# Fitting a minibinder to a strand and its neighbouring helix

The binder covers an exposed target strand, the helix beside it and a nearby loop. The target is a ribosomal protein/NADH dehydrogenase domain-containing protein from Saccharomycetales. All structures and binding effects here are computed, not measured.

Target sequence: MSTKLVLSKSLRELRFFFSQTGSESAAVKSFLNKEYKTIKDSNPHLPVLIRECSNISPALIMRFEKGVEVKKSLDKLTEEEISSVLTKAIN

Starting binder, 67 residues: GPPVLEEKIVPTADYSMVPRAFPDEKKPGEFVFVVDMKLGPNVTPEELETMWNIRLKFRDDFLKRHQ

A model of the two together, with the target as the first chain:
């Protein structure tokens, strides 16, 4: 079980997107339920924003320094795979 | 376009949300819901579950008023 989730120092903001319904968003909500505190404890100054929108596929936008944004699909990912997307984000 | 309904909801000091309802441009008479949620550093798993339920109530209440 992860006790730390230290992310890139150049990362400035996380934005999670998912739909209210649909099984594809359940993993994202479960991931957030389990890991949000670990993320904030490991990265206390990193804002985490959540947008729930009708009829969208789940996604994550990572904003880095100098305004660089990277969008990753979370569709069909497990909670473990979502964690990997975050830890593999560069810088 | 602007939303037909927008509220700011602050149930505790640990999180806030802004649900918005928009007309669905592809399905006249129907609506698209967008909920922006901000989480503070101390939000608990129990608060997250509450947050998930509160935004469902917003949608349900809105739809009852527009039936």
């Amino acid at each position: 079980m992860s006790t730390k989730l230290v992310l890139s120092k150049s990362l400035r903001e996380l934005r999670f997107f998912f739909s209210q319904t649909g099984s594809e968003s359940a993993a994202v909500k479960s991931f957030l339920n389990k890991e949000y505190k670990t993320i904030k404890d490991s990265n206390p100054h990193l804002p985490v924003l959540i947008r729930e929108c009708s009829n969208i596929s789940p996604a994550l936008i990572m904003r880095f320094e100098k305004g660089v944004e990277v969008k990753k699909s979370l569709d069909k990912l497990t909670e473990e795979e979502i964690s990997s997307v975050l830890t593999k984000a560069i810088n | 376009g602007p939303p037909v309904l927008e509220e700011k909801i602050v149930p505790t000091a640990d999180y806030s949300m802004v649900p918005r309802a928009f007309p669905d441009e592809k399905k006249p008479g129907e609506f698209v819901f967008v909920v922006d949620m901000k989480l503070g550093p101390n939000v608990t798993p129990e608060e997250l579950e509450t947050m998930w339920n509160i935004r469902l109530k917003f949608r349900d209440d809105f739809l009852k008023r527009h039936q």

The binder's third strand pairs with the target strand, with backbone hydrogen bonds joining binder F33, V35 and M37 to target S54, E52 and I50. The following loop meets target Y36, and the binder's helix lies against target F18, Q20, K29 and N33.

Every swap is in the binder. Each mutant is compared with the baseline, the best design so far.

## Mutant 1: V43L and R55S

Loop residue V43 rests on target Y36, and helix residue R55 forms a salt bridge with target E52. In silico, these swaps should raise affinity, and the mutant becomes the baseline. L43 retains the ring contact, while S55 hydrogen-bonds to target E52. Fuller packing or a less bulky polar partner could explain the gain.

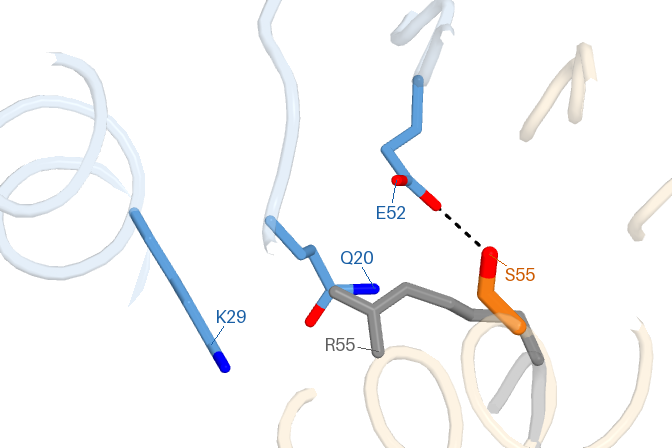
R55S near target Q20, K29 and E52, with the old side chain gray, the new one orange and target residues blue. These views use one predicted model apiece and draw its polar contacts as dashes; the text goes by what most predictions agree on, which may be fewer bonds.

## Mutant 2: L39I and L48F

Strand residue L39 touches target Y36 and I50, and helix residue L48 meets target N33. The predicted binding verdict: much worsened. F48 reaches target L32, but I39 lacks leucine's backbone hydrogen bond to target Y36, and binder W52 loses its bond to target N33. Isoleucine branches next to the backbone, which may distort the strand's end.

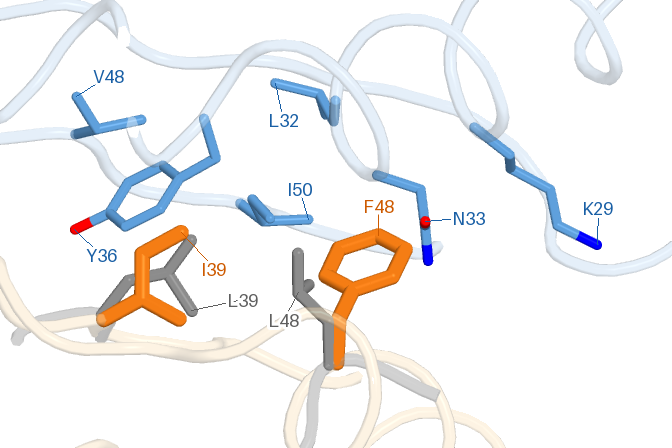
L39I and L48F near target L32, N33, Y36 and I50.

## Mutant 3: V35H and R59Q

Binder V35 pairs with target E52, while R59, in the helix, grazes target T21 and S54. In this variant, the modelled interaction is weakened. H35 keeps the backbone pairing and Q59 brushes target E52, so the contacts offer no clear cause.

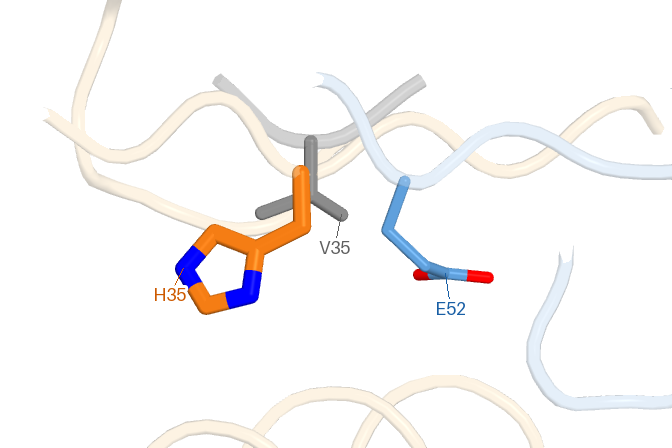
V35H beside target E52.

## Mutant 4: E49Q and W52F

In the binder's helix, E49 skims target N33, while W52 hydrogen-bonds to it and nestles among target F18, Q20, K29, L32 and I50. When it comes to this pair, predicted binding gets better, and both swaps are carried forward. F52 gives up target L32 and N33, but binder L48 now meets L32, and binder R59 settles on target T21. The smaller ring may seat the helix better.

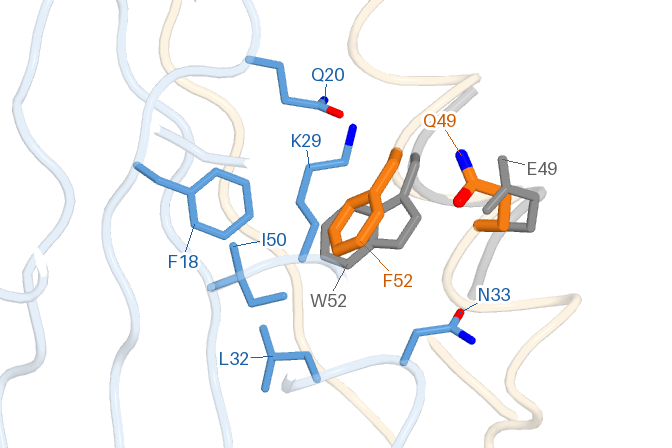
W52F and E49Q near target F18, Q20, K29, N33 and I50.

## Mutant 5: V32N, L39I and L48Q

Strand residue V32 grazes target S54. Binder L39 lies against target Y36, V48 and I50, and binder L48 against target L32 and N33. In silico, the swaps should sharply lower affinity. No reliable bound arrangement emerges, so disrupted hydrophobic packing is only a guess.

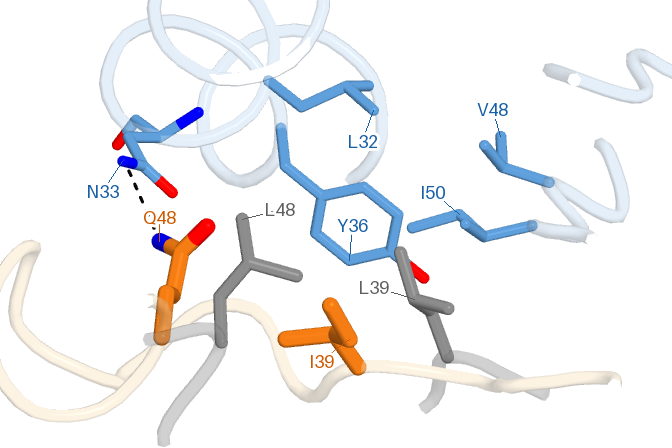
L39I and L48Q with target L32, N33, Y36, V48 and I50.

## Mutant 6: P11K, D14N and P19L

These positions, in the binder's first strand, a loop and its second strand, make no lasting target contact. The computed binding verdict is an improvement, and all three swaps join the baseline. The new residues also stay clear of the target, so contacts do not explain it. Replacing prolines, which lack a backbone NH, might steady the binder's sheet.

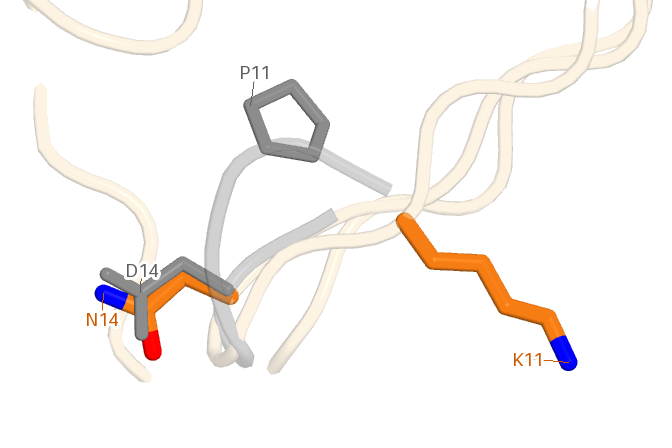
P11K and D14N, with the old binder overlaid on the new pose and no target residue near enough to draw.

## Mutant 7: V32L, L39F and L48F

Binder V32 brushes target C53 and S54, the L39 backbone bonds to target Y36 and V48, and L48 touches target L32. The predicted interaction weakens in this variant. Both new rings touch more of the target, yet the backbone bonds from binder positions 39 and 40 disappear. The added bulk may displace the backbone.

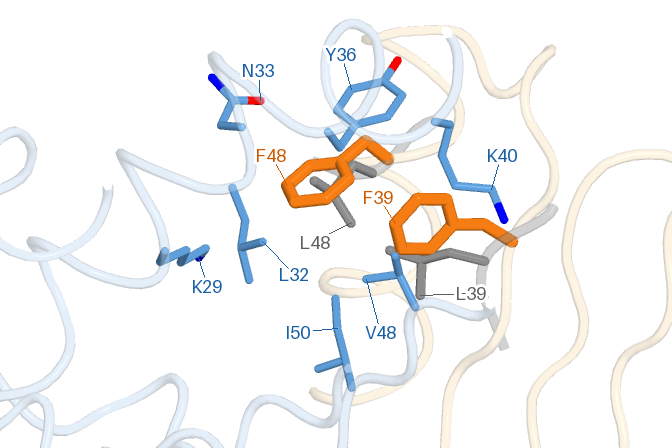
L39F and L48F near target L32, N33, Y36, K40 and I50.

## Mutant 8: D36S, L39Q and L43R

Strand residue D36 forms a salt bridge with target R51, and both binder leucines lean on target Y36. With these swaps, modelled binding gets far worse. S36 hydrogen-bonds to target R51 and R43 reaches target K40, but Q39 loses the backbone bonds and the contact with target I50. Polar side chains probably suit this hydrophobic patch poorly.

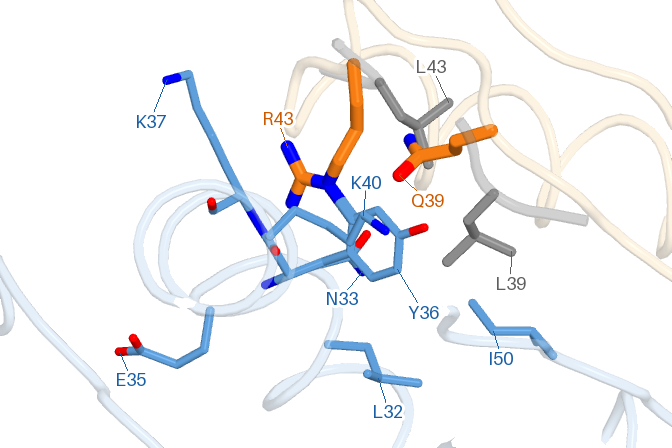
L39Q and L43R near target Y36, K37, K40 and I50.

## Mutant 9: A13K, V34I and Q49E

Loop residue A13 has no regular target partner, strand residue V34 rests on target R51, and binder Q49 skims target N33. In silico, affinity should hardly change, so the baseline stands. I34 adds a contact with target C53. Restoring E49 at no apparent cost suggests that W52F mattered more in mutant 4.

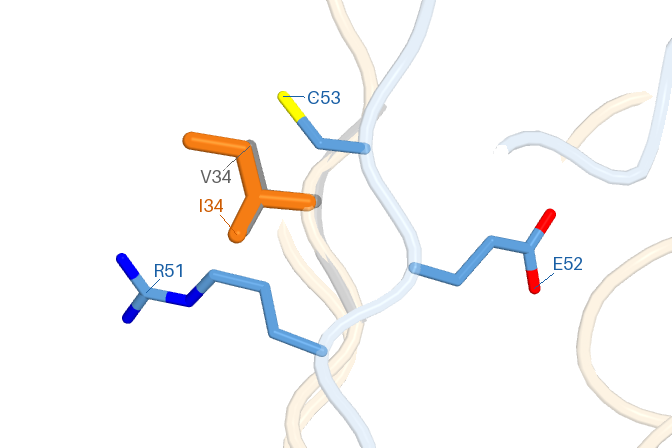
V34I beside target R51, E52 and C53.

## Mutant 10: V35R and F52I

Binder V35 pairs with target E52, and binder F52 sits among target F18, Q20, K29 and I50. The verdict on predicted binding: greatly worsened. R35 gains a salt bridge to target E52, but I52 makes no lasting contact, and binder L48, L56 and R59 lose their packing. The ring probably anchors the whole helix.

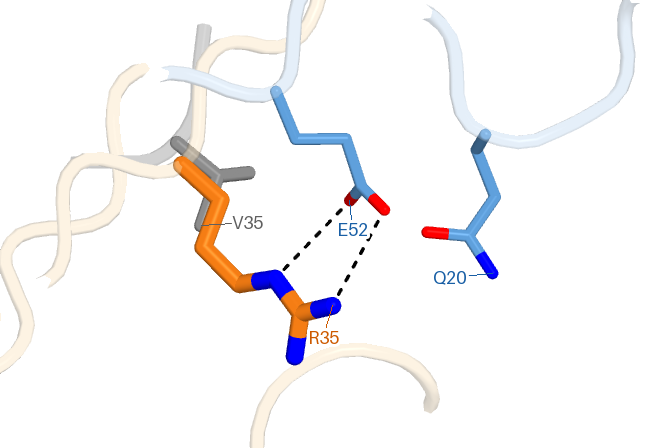
V35R near target Q20 and E52.

## Mutant 11: G40V and R59S

The backbone of loop residue G40 bonds to target Y36, and binder R59 rests on target T21. Here the computed interaction is weakened. V40 keeps its bond, but binder L39 loses its backbone bonds and S59 leaves target T21. Either glycine's flexibility or arginine's reach may be missed.

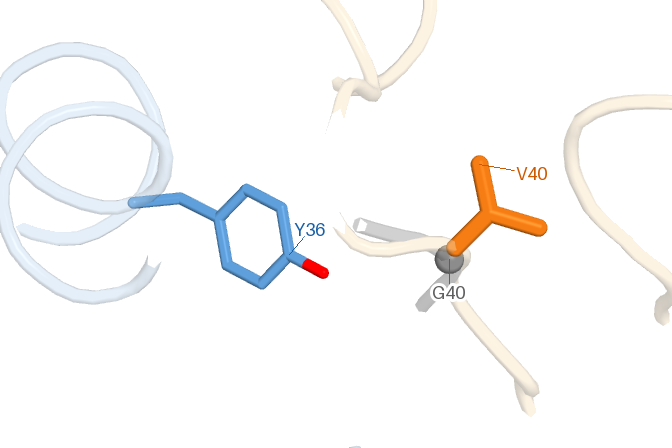
G40V beside target Y36.

## Mutant 12: V34F and F52W

Binder V34 touches target R51, and F52 fills the site around target F18. For this pair, predicted binding gets worse. F34 adds target C53, and W52 regains target L32 and N33. The extra contacts do not explain the decline, though the larger rings may fit less comfortably.

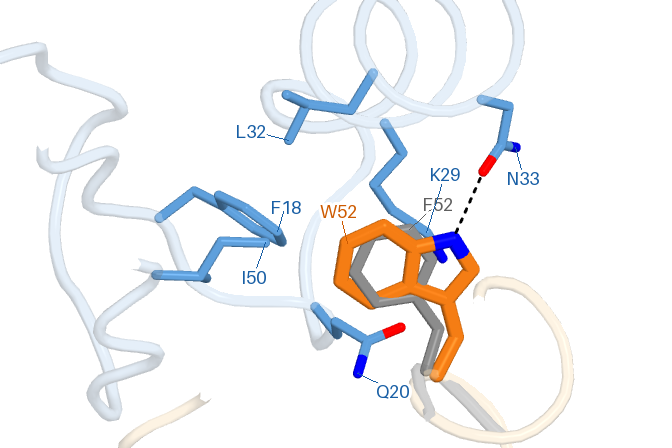
F52W among target F18, Q20, K29, L32, N33 and I50.

## Mutant 13: L39I, G40Q and R59A

Binder L39 and G40 bond through their backbones to target Y36, while R59 meets target T21. In silico, these swaps should lower affinity greatly. Those bonds vanish, A59 has no steady partner, and binder I39 and F52 no longer pack against target I50. As in mutant 2, a distorted strand end is plausible.

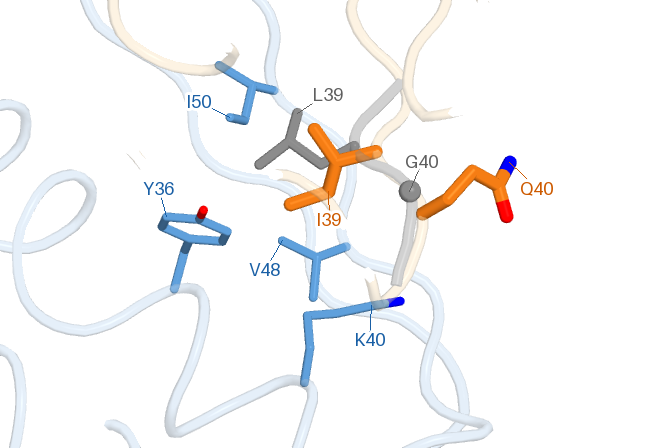
L39I and G40Q near target Y36, K40, V48 and I50.

## Mutant 14: F31D and V35S

On the binder's third strand, F31 grazes target S54 and V35 pairs with target E52. The modelled binding verdict is steady, and the baseline stays. Both contacts survive, although binder F52 loses target Q20. Backbone pairing apparently does not require valine.

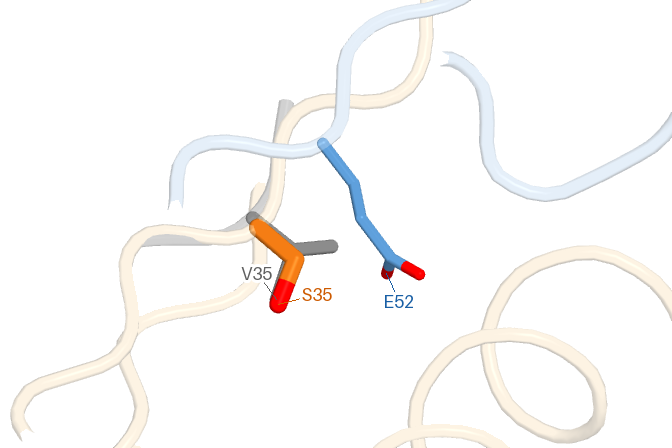
V35S beside target E52.

## Mutant 15: D36W and F52W

Binder D36 pairs its charge with target R51, and F52 contacts target F18, Q20, K29 and I50. In this variant, the interaction is predicted to weaken. W36 trades the salt bridge for packing, and W52 again reaches target L32 and N33. The result fits a preference for phenylalanine at 52, though that swap is never made alone.

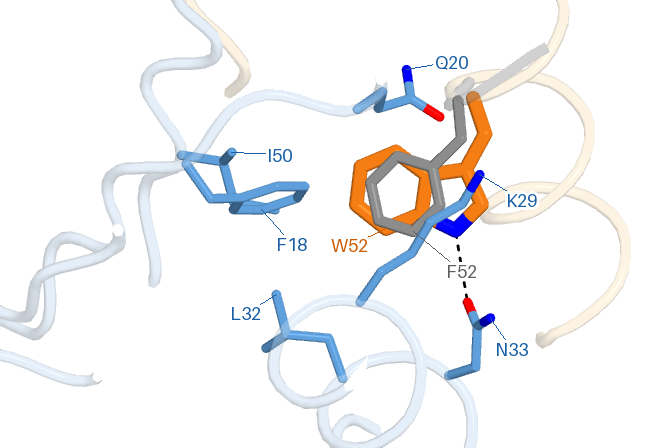
F52W with target F18, Q20, K29, L32, N33 and I50.

## Mutant 16: F31V, V35A and D36A

These binder strand residues meet target S54, E52 and R51, respectively. With all three shortened, computed binding stays about where it was, and the swaps are not kept. A35 preserves the backbone pairing, while A36 only brushes target I50 and R51. The salt bridge seems dispensable in this setting.

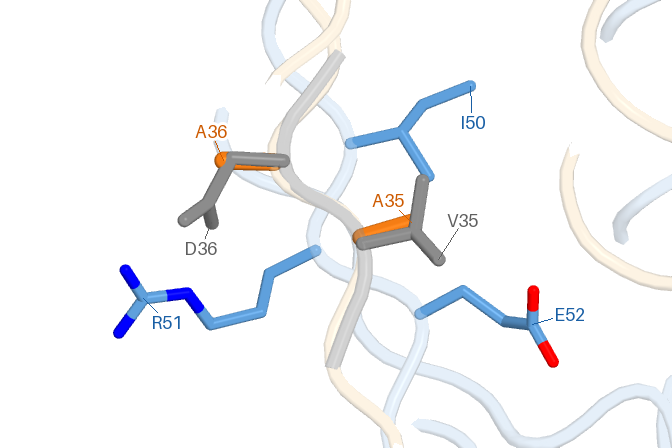
V35A and D36A near target I50, R51 and E52.

## Mutant 17: L39F and L56I

Binder L39 lies against target Y36 and I50, and helix residue L56 against target Q20. In silico, the pair should reduce affinity. I56 keeps its contact and F39 reaches target K40. Backbone bonding to target Y36 shifts from binder positions 39 and 40 to 43 and 44, suggesting that the ring rearranges the loop.

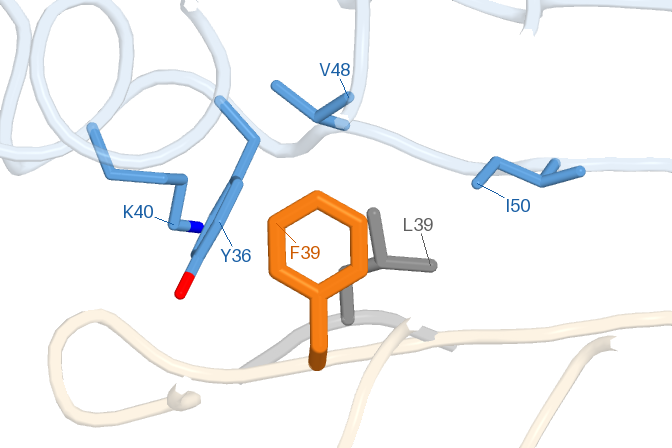
L39F near target Y36, K40, V48 and I50.

## Mutant 18: F33S, M37W and S55K

Binder F33 and M37 pair with target S54 and I50, and S55 hydrogen-bonds to target E52. The predicted binding verdict: severely worsened. Strand pairing persists and K55 gains a salt bridge to target E52, but binder L48, F52 and R59 lose target L32, I50 and T21, respectively. Bulk at 37 or 55 may lever the helix away.

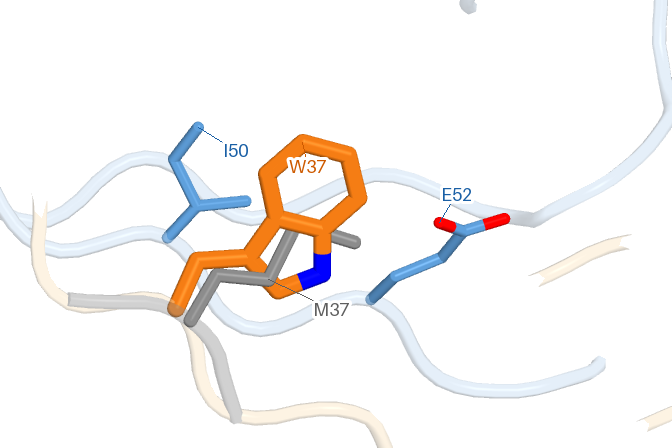
M37W beside target I50 and E52.

## What this target wants from a binder

The best design is mutant 6, which carries P11K, D14N, P19L, V43L, E49Q, W52F and R55S. It has a confidently modelled interface and is predicted to bind far better than the start.

Final binder: GPPVLEEKIVKTANYSMVLRAFPDEKKPGEFVFVVDMKLGPNLTPEELQTMFNISLKFRDDFLKRHQ

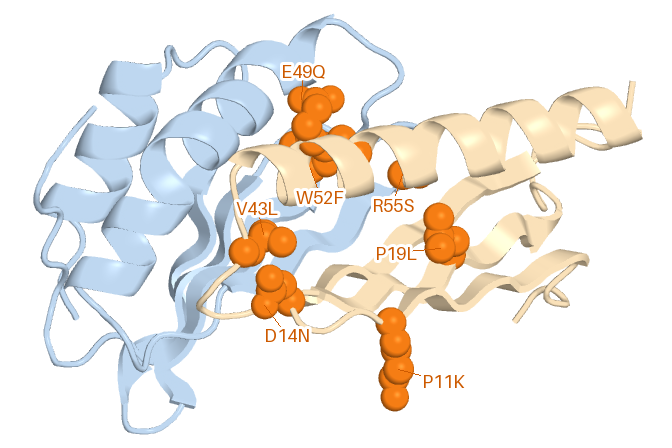
The final complex, with the target pale blue, the binder pale orange and side chains that differ from the start as orange spheres.

The predictions favor a binder strand paired through positions 33, 35 and 37, together with well-fitted hydrophobic anchors. These are leucine at 39, against target Y36 and I50, and phenylalanine at 52, among target F18, Q20, K29 and I50. Around them, the favored binder has flexible glycine at 40, leucines at 43 and 48, small polar serine at 55 and long arginine at 59. Small side chains are tolerated at 35 and 36.

Because the swaps come in groups, each preference is an inference. The predictions disfavor isoleucine, phenylalanine or glutamine at binder position 39, isoleucine or tryptophan at 52, and replacing G40 or R59. They also argue against adding contacts or salt bridges at the expense of backbone hydrogen bonds and a well-seated helix.